A tryptophan, the largest side chain a protein can offer, sits on a helix of bacterial acylphosphatase, the target here. Along the same helix lie small alanines, a valine and several charged residues, so the site mixes greasy patches with polar ones.

The target sequence is: MSATRTVSVIITGRVQGVSYRAWTQAEARVRGLSGFVRNQDDGSVEALFSGPAEVVDQMVALCRSGPPSARVSDISVREGGDPPDTSQFEVLRR

The binder is an antibody Fv, and its starting sequence is: VH: QVQLQQSGPRLVRPSQTLSLTCAISGDSVSNTASIWSWIRQSPSRGLEWLGRTNYFNKWRNDYAVSVKSRITVNPDTSRNQFTLQLNSVTPEDTALYYCARDPYGRPGTFSFMFDYWGQGTLVTVSS VL: QSALTQPASVSGSPGQSITISCTGTSSDEDYNLGVNWYQQHPDKAPKVLLYEYSKRPSGVSSRFSGSKSGNTASLTISGLQAEDQADYHCSSSVYDVGWVFGGGTKLTVL

The predicted pose of the binder on its target:
């Protein structure tokens, strides 16, 4: 089963300055997910994942741990949203 | 042990397509814990990652921005190999080309490192 | 812009320690996956020495160690030996570019 699913996540905790965005891009690209990841001004990380539903679920589960230096307090997951315009997974500066 | 054996022509004329093959033994090109890359080395630019292919539910590719308009990396599961095609080559594509494995999904790491390399193929682009 | 800068050459005598630096253009660690180090002897493919700044694969001597400070990673070789004479490359995954390598450092053992 490979229905396309798009989720938006907000990841809180010690998640900036710990390679979280670079880690997210690497993991998502290996899995063929499209979307983005970016830092928010409030210290959280926002990501959008789009792809096969089971792969998106796996990616969200990975985000609960993050890279070794991260300490995730919470992940807020919202279903839906517009699929990204590109098939790539990007780190956004803004 | 994993071994990567390269083959392909060593002389290519400008504007033609450079094609190289990397045959794998001791692992599978479709192994979900392995990522298969092409890297080149020249005196002027040193080591330069070009692109990769991997299998995770389906085949995926990533290409370096500098070459992504000209590059294709293709797996071949029946021959357990992967290939590089670089279109529209110029003398600046003259380099020693390597294939390499990144054992991404190995237990105890999420690192992106190249642990096995092919023997290298020196490709000269000249008229 | 995320080129990795290494000194072109370093030298040392047997038994000494030497350090090779690898400096990025951005100090924001969120844009890379850490730094790997490779050793390359003449006419040979590179061999990984360290990954994620300081982790050693099985079979790599503890004489090789790594560290980071800001946007600079360092490879230290202690107890320098003649066979350490080689080229050394750092690499990192950098967003918008992919995987990049430093320009390489030639180590001469005097």
């Amino acid at each position: 089963m490979s229905a396309t699913r798009t989720v938006s996540v907000i990841i809180t905790g010690r998640v900036q300055g710990v390679s979280y965005r670079a880690w997210t891009q690497a993991e998502a690209r290996v899995r063929g997910l499209s979307g983005f990841v970016r830092n928010q001004d409030d210290g959280s990380v926002e990501a959008l994942f789009s792809g096969p539903a089971e792969v998106v679920d796996q990616m969200v589960a990975l985000c609960r741990s993050g890279p070794p230096s991260a300490r995730v307090s919470d992940i807020s997951v919202r279903e839906g949203g517009d699929p990204p315009d590109t098939s790539q997974f990007e780190v956004l500066r803004r | 042990q994993v071994q990567l054996q390269q083959s392909g022509p060593r002389l290519v004329r400008p504007s033609q397509t450079l094609s190289l093959t990397c045959a794998i033994s001791g692992d599978s090109v479709s192994n979900t814990a392995s990522i298969w890359s092409w890297i080149r080395q020249s005196p002027s630019r040193g080591l330069e990652w070009l692109g990769r292919t991997n299998y995770f539910n389906k085949w995926r590719n990533d290409y370096a921005v500098s070459v992504k308009s000209r590059i294709t990396v293709n797996p071949d599961t029946s021959r357990n190999q992967f290939t590089l095609q670089l279109n529209s080559v110029t003398p600046e594509d003259t380099a020693l080309y390597y294939c390499a494995r990144d054992p991404y999904g190995r237990p105890g790491t999420f690192s992106f490192m190249f642990d096995y390399w092919g023997q290298g193929t020196l490709v000269t682009v000249s008229s | 812009q995320s080129a990795l800068t290494q000194p072109a050459s370093v030298s040392g005598s047997p038994g000494q320690s030497i350090t090779i630096s690898c400096t990025g253009t951005s100090s924001d660690e969120d844009y890379n996956l850490g730094v790997n180090w490779y050793q390359q002897h003449p006419d040979k493919a590179p061999k990984v020495l360290l990954y994620e700044y300081s982790k050693r694969p099985s079979g790599v001597s503890s004489r090789f160690s790594g560290s980071k400070s800001g946007n600079t990673a360092s490879l230290t070789i202690s107890g320098l030996q003649a066979e350490d004479q080689a080229d050394y490359h750092c690499s990192s995954s950098v967003y918008d570019v992919g995987w990049v390598f430093g320009g390489g450092t030639k180590l001469t053992v005097l």

Binder residues carry the prefix VH or VL, and residues without a prefix belong to the target. Numbering runs sequentially along each chain and follows no antibody scheme. Every structure and every effect on binding described here comes from a computer's prediction of the interface, and none is measured. Each step makes two swaps in the template, meaning the best design so far, and is judged against it.

Step 1 combines VH N54R in CDR-H2 with VL D96N in CDR-L3. The starting design has no reliable placement on the target, so neither old residue has contacts to describe. Predicted binding is weaker, and the start remains the template. The swaps make the binder more positive, but the variant cannot be placed with confidence either, which leaves the result without a structural explanation.

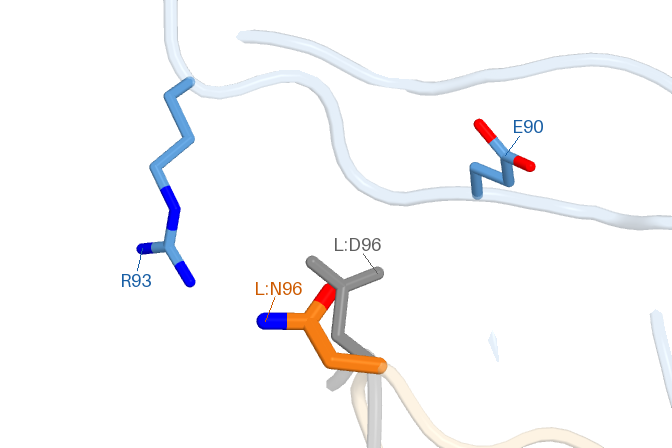
VL D96N is shown with target E90 and R93, with the old side chain in gray, the new one in orange and the target's residues in blue. Only one of the repeated predictions is pictured each time, with dashes for its possible hydrogen bonds; some don't hold up in repeat predictions, and the text doesn't count them.

Step 2 turns to CDR-L1 with VL D30L+L33I, again at positions whose contacts are uncertain. The pair is predicted to impair binding and is dropped. One swap removes a negative charge and the other moves a side-chain branch closer to the backbone, but there is no dependable pose to show which matters.

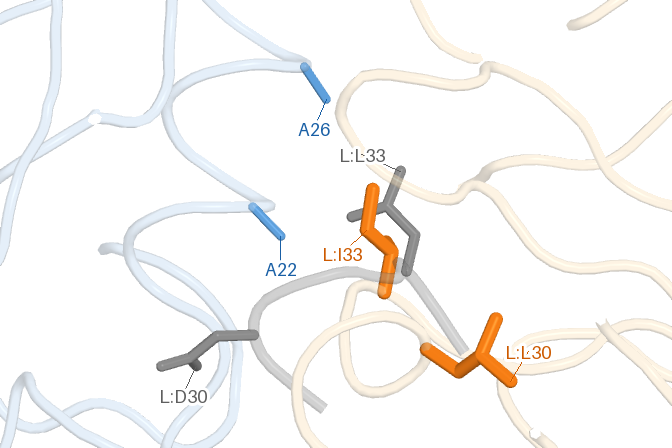
VL D30L+L33I is shown near target A22 and A26, with the old binder overlaid on the new pose.

Step 3 makes VH F56Y+R60E in CDR-H2, where the old residues likewise have no assignable partners. Predicted binding is much stronger, and this variant becomes the template. It also settles into a definite pose. VH Y56 lies against R31 and V55 and hydrogen bonds to Q58, while VH E60 rests on G32. Tyrosine keeps the ring of phenylalanine and adds a hydroxyl, which suits a spot offering both a packing surface and an amide. Replacing arginine with glutamate may also ease repulsion near R29 and R31. Since the swaps arrive together, neither can take the credit alone.

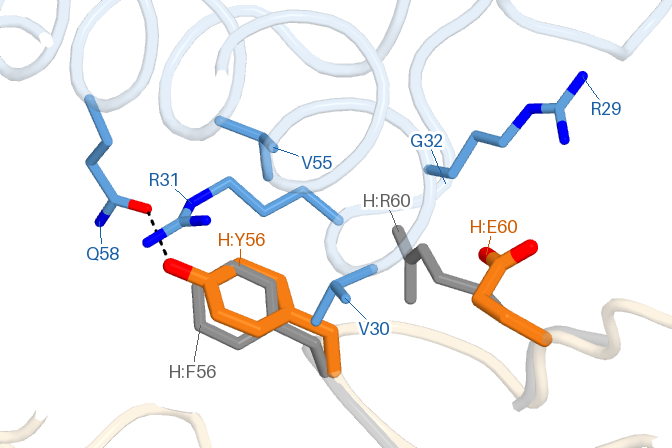
VH F56Y+R60E is shown with target R29, V30, R31, G32, V55 and Q58.

Step 4 tries VH Y56D+K58L. The tyrosine reaches R31, V55 and Q58, whereas VH K58 only grazes G32. The change is expected to reduce affinity sharply, so the template stands. No trustworthy pose remains. Aspartate is probably too short and polar to cover the surface that the ring covers, though the loss of the lysine may contribute.

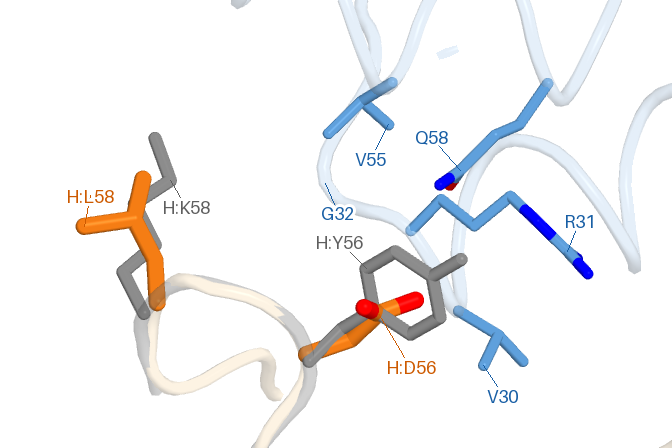
VH Y56D+K58L is overlaid on the template's pose beside target V30, R31, G32, V55 and Q58.

Step 5 is VH Y56E + VL D28Q, changing the same tyrosine along with a CDR-L1 aspartate that forms a salt bridge with R21. Predicted binding is far weaker, and neither swap is kept. The variant's placement is uncertain, but chemistry suggests two costs: glutamate offers no flat face for packing, and glutamine has no charge to pair with the arginine.

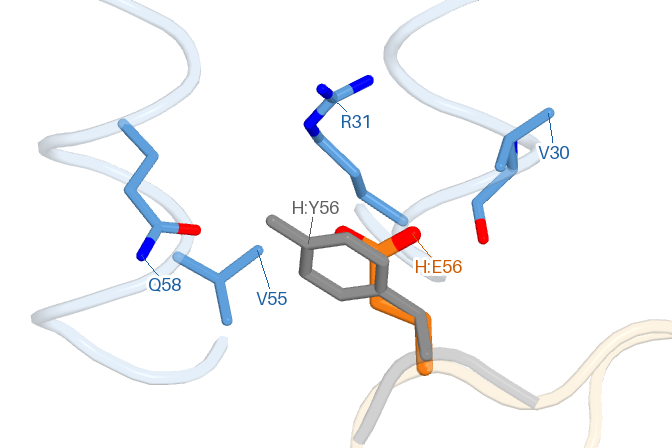
VH Y56E is overlaid on the template's pose beside target V30, R31, V55 and Q58.

Step 6 introduces two phenylalanines, VH R52F+Y56F. In the template, VH R52 brushes R29 and V30, and VH Y56 adds its hydrogen bond with Q58 to its packing. These swaps are predicted to impair binding severely and are set aside. The pose is again unresolved. Phenylalanine at VH 56 is also the starting residue, so it is tempting to blame the missing hydroxyl, but a bulky ring at VH 52 could be disruptive too.

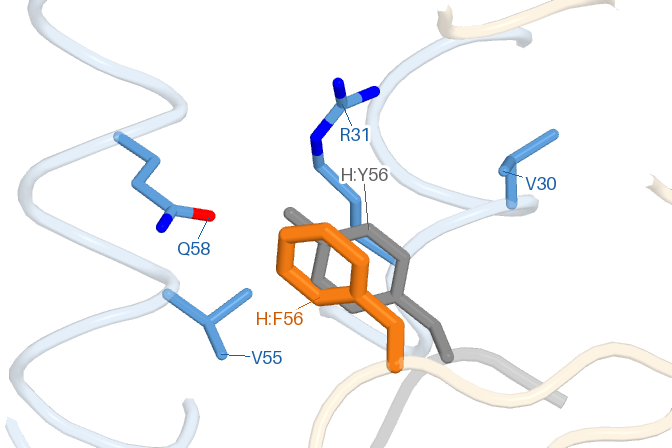
VH Y56F is shown with target V30, R31, V55 and Q58.

Step 7 makes VH Y56N+E60K, replacing the ring that lies on R31 and V55 and the glutamate that meets G32. Expected affinity falls steeply, and the template is unchanged. New contacts cannot be assigned. Asparagine can hydrogen bond but lacks the reach of tyrosine, and lysine returns a positive charge to an arginine-rich part of the target. Either could account for the loss.

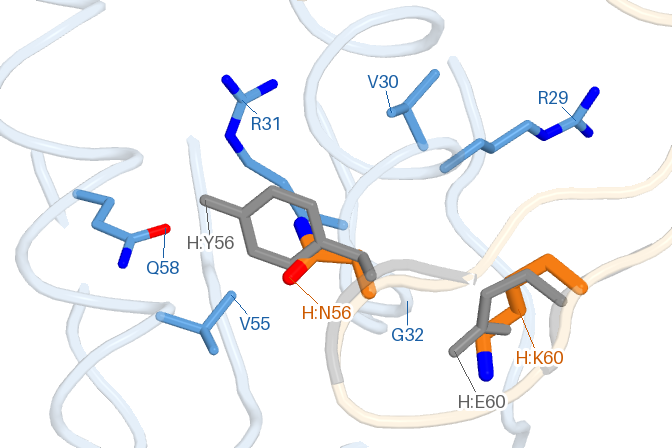
VH Y56N+E60K is shown with target R29, V30, R31, G32, V55 and Q58.

Step 8 pairs CDR-H3 with CDR-L1 in VH Y104E + VL L33G. At this point VH Y104 hydrogen bonds to E27 and R31 and presses against E27 and V30, while VL L33 covers A22 and W23. Predicted binding is much weaker, and the variant, which has no clear pose, is discarded. A glutamate could be repelled by E27, and glycine takes away the side chain that meets the tryptophan while probably loosening the loop.

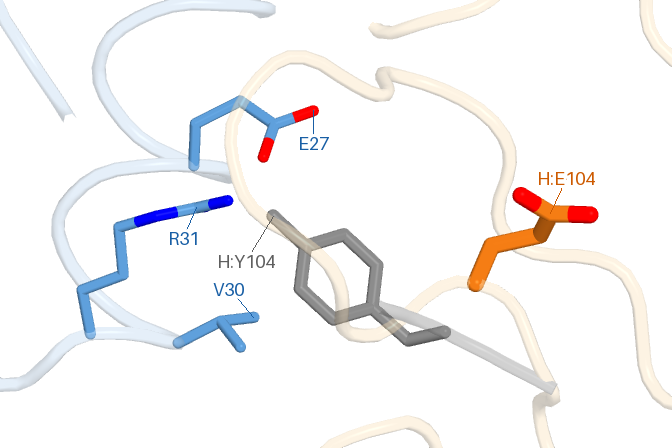
VH Y104E is overlaid on the template's pose beside target E27, V30 and R31.

Step 9 tests VH N54F + VL L33M. The asparagine hydrogen bonds to the backbone of V30, and the leucine sits against A22 and W23. Together the swaps are expected to reduce affinity greatly, so both old residues stay. With no reliable pose, the reasons are inferred. A phenylalanine side chain cannot make the asparagine's hydrogen bond, and the longer, more flexible methionine may fit the helix less snugly than leucine.

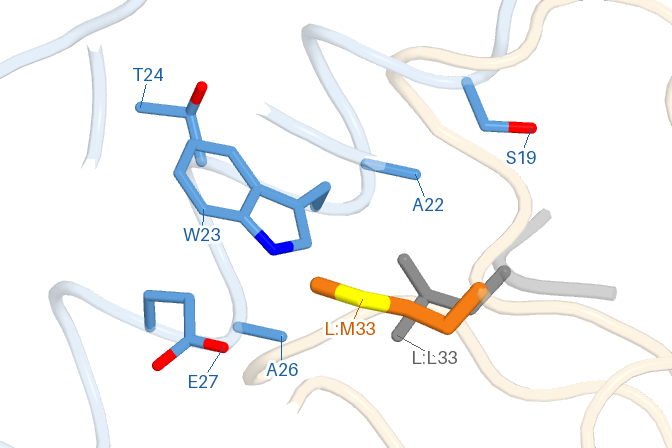
VL L33M is overlaid on the template's pose beside target S19, A22, W23, T24, A26 and E27.

Step 10 makes VL N32A+S93Y. VL N32 in CDR-L1 hydrogen bonds to S19 through its own backbone, and VL S93 in CDR-L3 has no consistent partner on the target. The pair is predicted to improve binding greatly, and both swaps join the template. VL A32 keeps the bond to S19, which needs no particular side chain. VL Y93 now hydrogen bonds to Q25 and lies over A26, and elsewhere VH R52 closes onto V30. A plausible reading is that tyrosine spans a gap serine cannot, with the small A26 leaving room for its ring. The alanine swap may help as well, as the two are not tested apart.

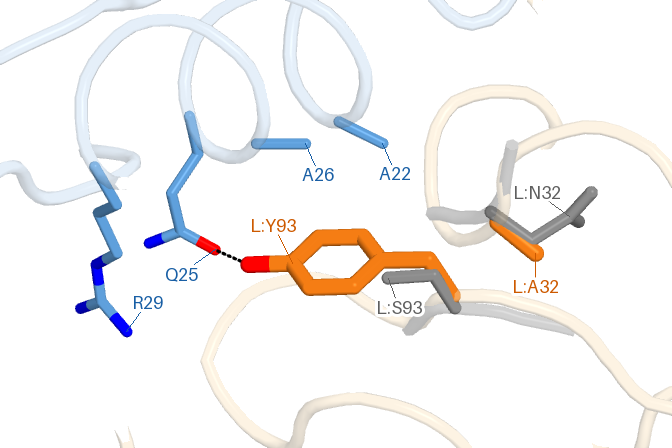
VL N32A+S93Y is shown with target A22, Q25, A26 and R29.

Step 11 shrinks two side chains with VH I35V+F112G. VH I35 in CDR-H1 touches V30, and VH F112 in CDR-H3 lies across A26 and E27. Binding is predicted to be far weaker, and the template holds. The variant cannot be placed securely. Both swaps remove nonpolar surface that faces the helix, one a methyl group and the other a whole side chain, and they probably leave the interface poorly filled.

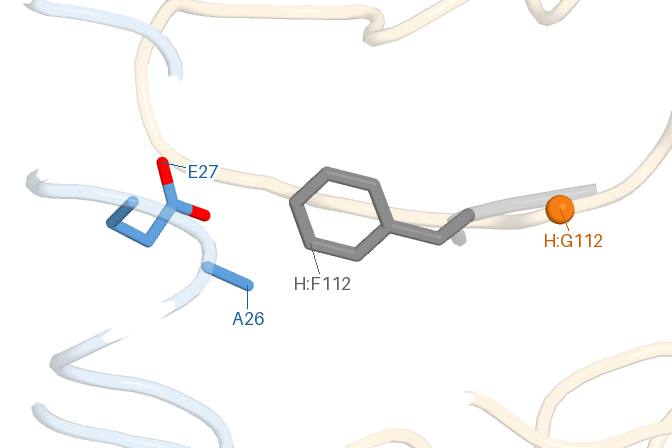
VH F112G is overlaid on the template's pose beside target A26 and E27.

Step 12 is VH N54L + VL L33I. The asparagine still bonds to the V30 backbone, and in this template the leucine's partner is W23. A large drop in predicted affinity follows, so neither swap goes forward. Although both roughly preserve size, no convincing pose emerges. Leucine lacks the amide needed for the hydrogen bond, and isoleucine, branched next to the backbone, may present a less suitable shape to the tryptophan.

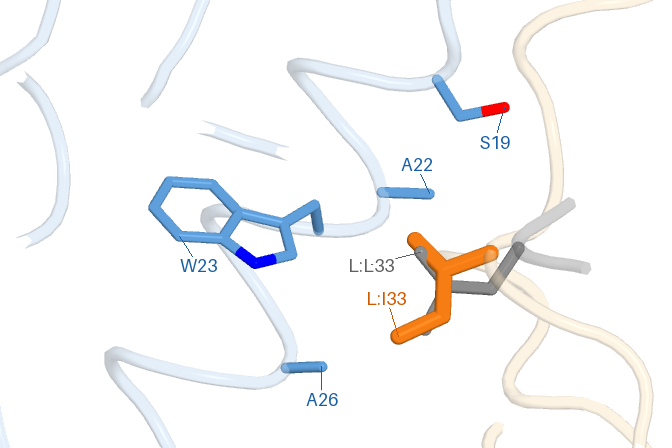
VL L33I is shown with target S19, A22, W23 and A26.

Step 13 tries VH E60D+Y104H. VH E60 rests on G32, and VH Y104 now simply leans on V30. Predicted binding is essentially unchanged, and the existing template is retained. The shorter VH D60 only skims R29, R31 and G32. VH H104 contacts E27 and hydrogen bonds to it, while VH R52 loses its packing against V30. Gains and losses may roughly cancel, and keeping an acid at one position and a polar ring at the other may be why the pair is tolerated.

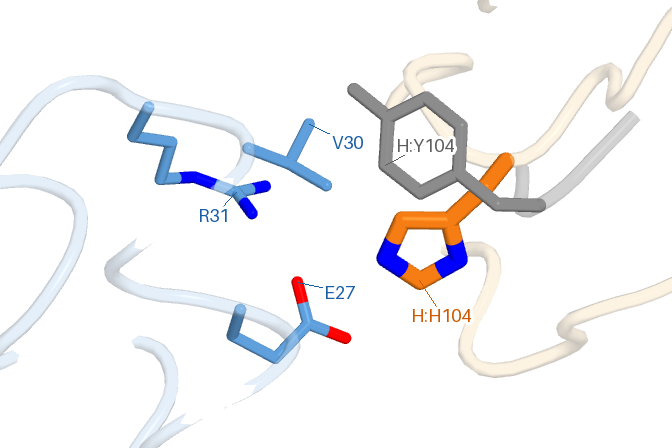
VH Y104H is shown with target E27, V30 and R31.

Step 14 changes a tyrosine in each chain, VH Y56L + VL Y93F. The first engages R31, V55 and Q58, and the second engages Q25 and A26. This is predicted to impair binding heavily, and both tyrosines are kept. The variant's contacts are uncertain, but neither new side chain can hydrogen bond to a glutamine. That suggests nonpolar bulk is not enough at one or both positions, although leucine also gives up the ring.

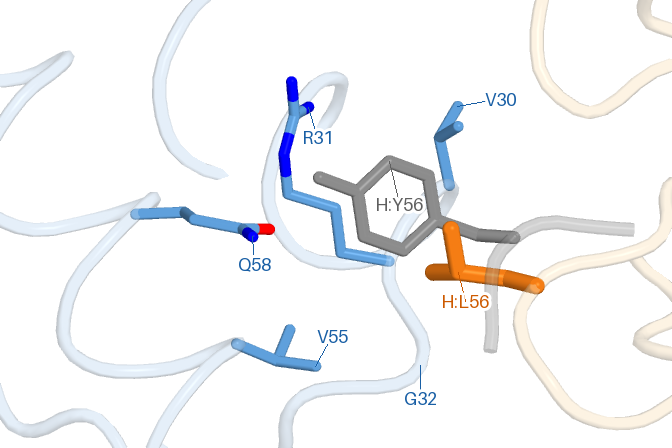
VH Y56L is overlaid on the template's pose beside target V30, R31, G32, V55 and Q58.

Step 15 makes VH I35W+F112R, at the isoleucine that meets V30 and the phenylalanine over A26 and E27. Affinity is expected to be much lower, and the swaps are rejected. No firm pose is available. Tryptophan may crowd the space beside V30, and arginine, despite the possible attraction to E27, would put a charge where a ring packs. Taken with step 11, this hints that the two positions jointly need a close nonpolar fit.

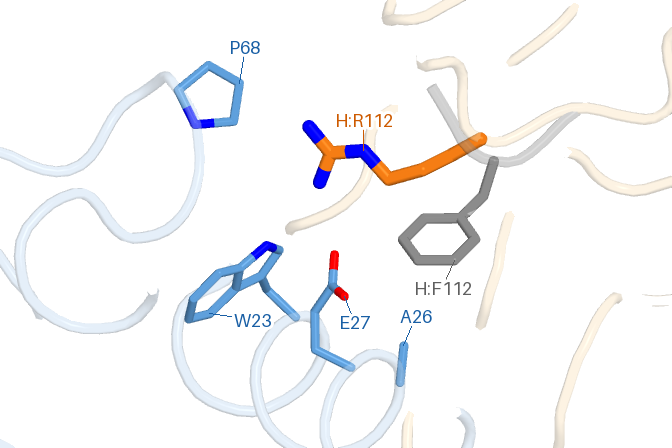
VH F112R is overlaid on the template's pose beside target W23, A26, E27 and P68.

Step 16 tests VL D30H+Y31F in CDR-L1. VL D30 hydrogen bonds to the backbone of G17, V18 and S19, nestles against G17, S19 and R21, and forms a salt bridge with R21. VL Y31 makes only glancing contact with A22. Predicted binding is weaker, and the template stays. VL H30 has no stable contact with the target, and VL F31 just reaches S19. The neighbours shift too: VL D28 loses its salt bridge to R21, and VL E29 leaves G17 to pair with that arginine. The likely cause is that a small carboxylate suits the backbone NH groups of this target loop in a way histidine does not, though the second swap cannot be excluded.

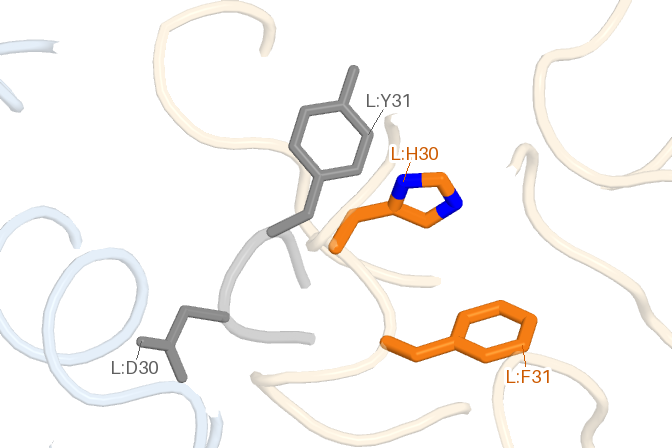
VL D30H+Y31F is shown with the old binder overlaid on the new pose.

The best design of the series is the template from step 10, which carries VH F56Y+R60E and VL N32A+S93Y. Its predicted binding is much stronger than that of the start, and its interface is modelled with moderate confidence.

Its sequence is: VH: QVQLQQSGPRLVRPSQTLSLTCAISGDSVSNTASIWSWIRQSPSRGLEWLGRTNYYNKWENDYAVSVKSRITVNPDTSRNQFTLQLNSVTPEDTALYYCARDPYGRPGTFSFMFDYWGQGTLVTVSS VL: QSALTQPASVSGSPGQSITISCTGTSSDEDYALGVNWYQQHPDKAPKVLLYEYSKRPSGVSSRFSGSKSGNTASLTISGLQAEDQADYHCSSYVYDVGWVFGGGTKLTVL

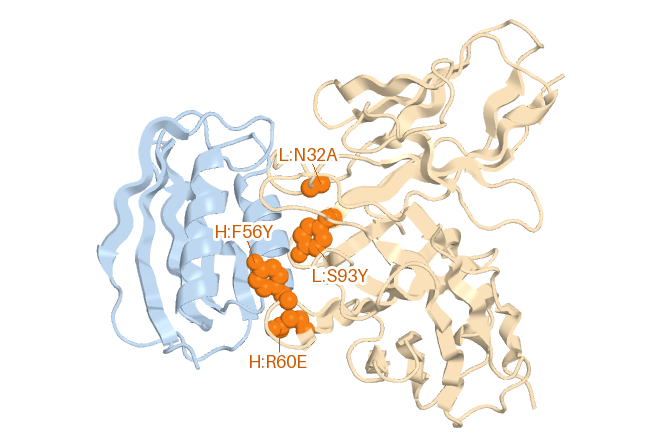
The whole final complex is shown with the target in pale blue, the binder in pale orange and the side chains that differ from the start as orange spheres.

The predictions favor a binder that covers the W23 helix with well-fitted nonpolar side chains: VL L33 and VH F110 on W23, VH F112 on A26 and E27, and VH I35 on V30. Around these they favor tyrosines that both pack and hydrogen bond to a glutamine, VH Y56 with Q58 and VL Y93 with Q25. Small polar side chains suit the target's exposed backbone, with VH N54 at V30 and VL D30 at the loop from G17 to S19. Acids meet the arginines, VL D28 and VL D30 at R21, and VH D62 and VL D96 at R29. There appears to be some latitude in which acid occupies VH 60 and which polar ring occupies VH 104.

Because every step changes two residues, each single-position preference is an inference. Within that limit, the predictions argue against replacing the two glutamine-binding tyrosines, reshaping or charging the nonpolar residues on the helix, removing the side chains that bond to target backbone, and adding positive charge near the target's arginines.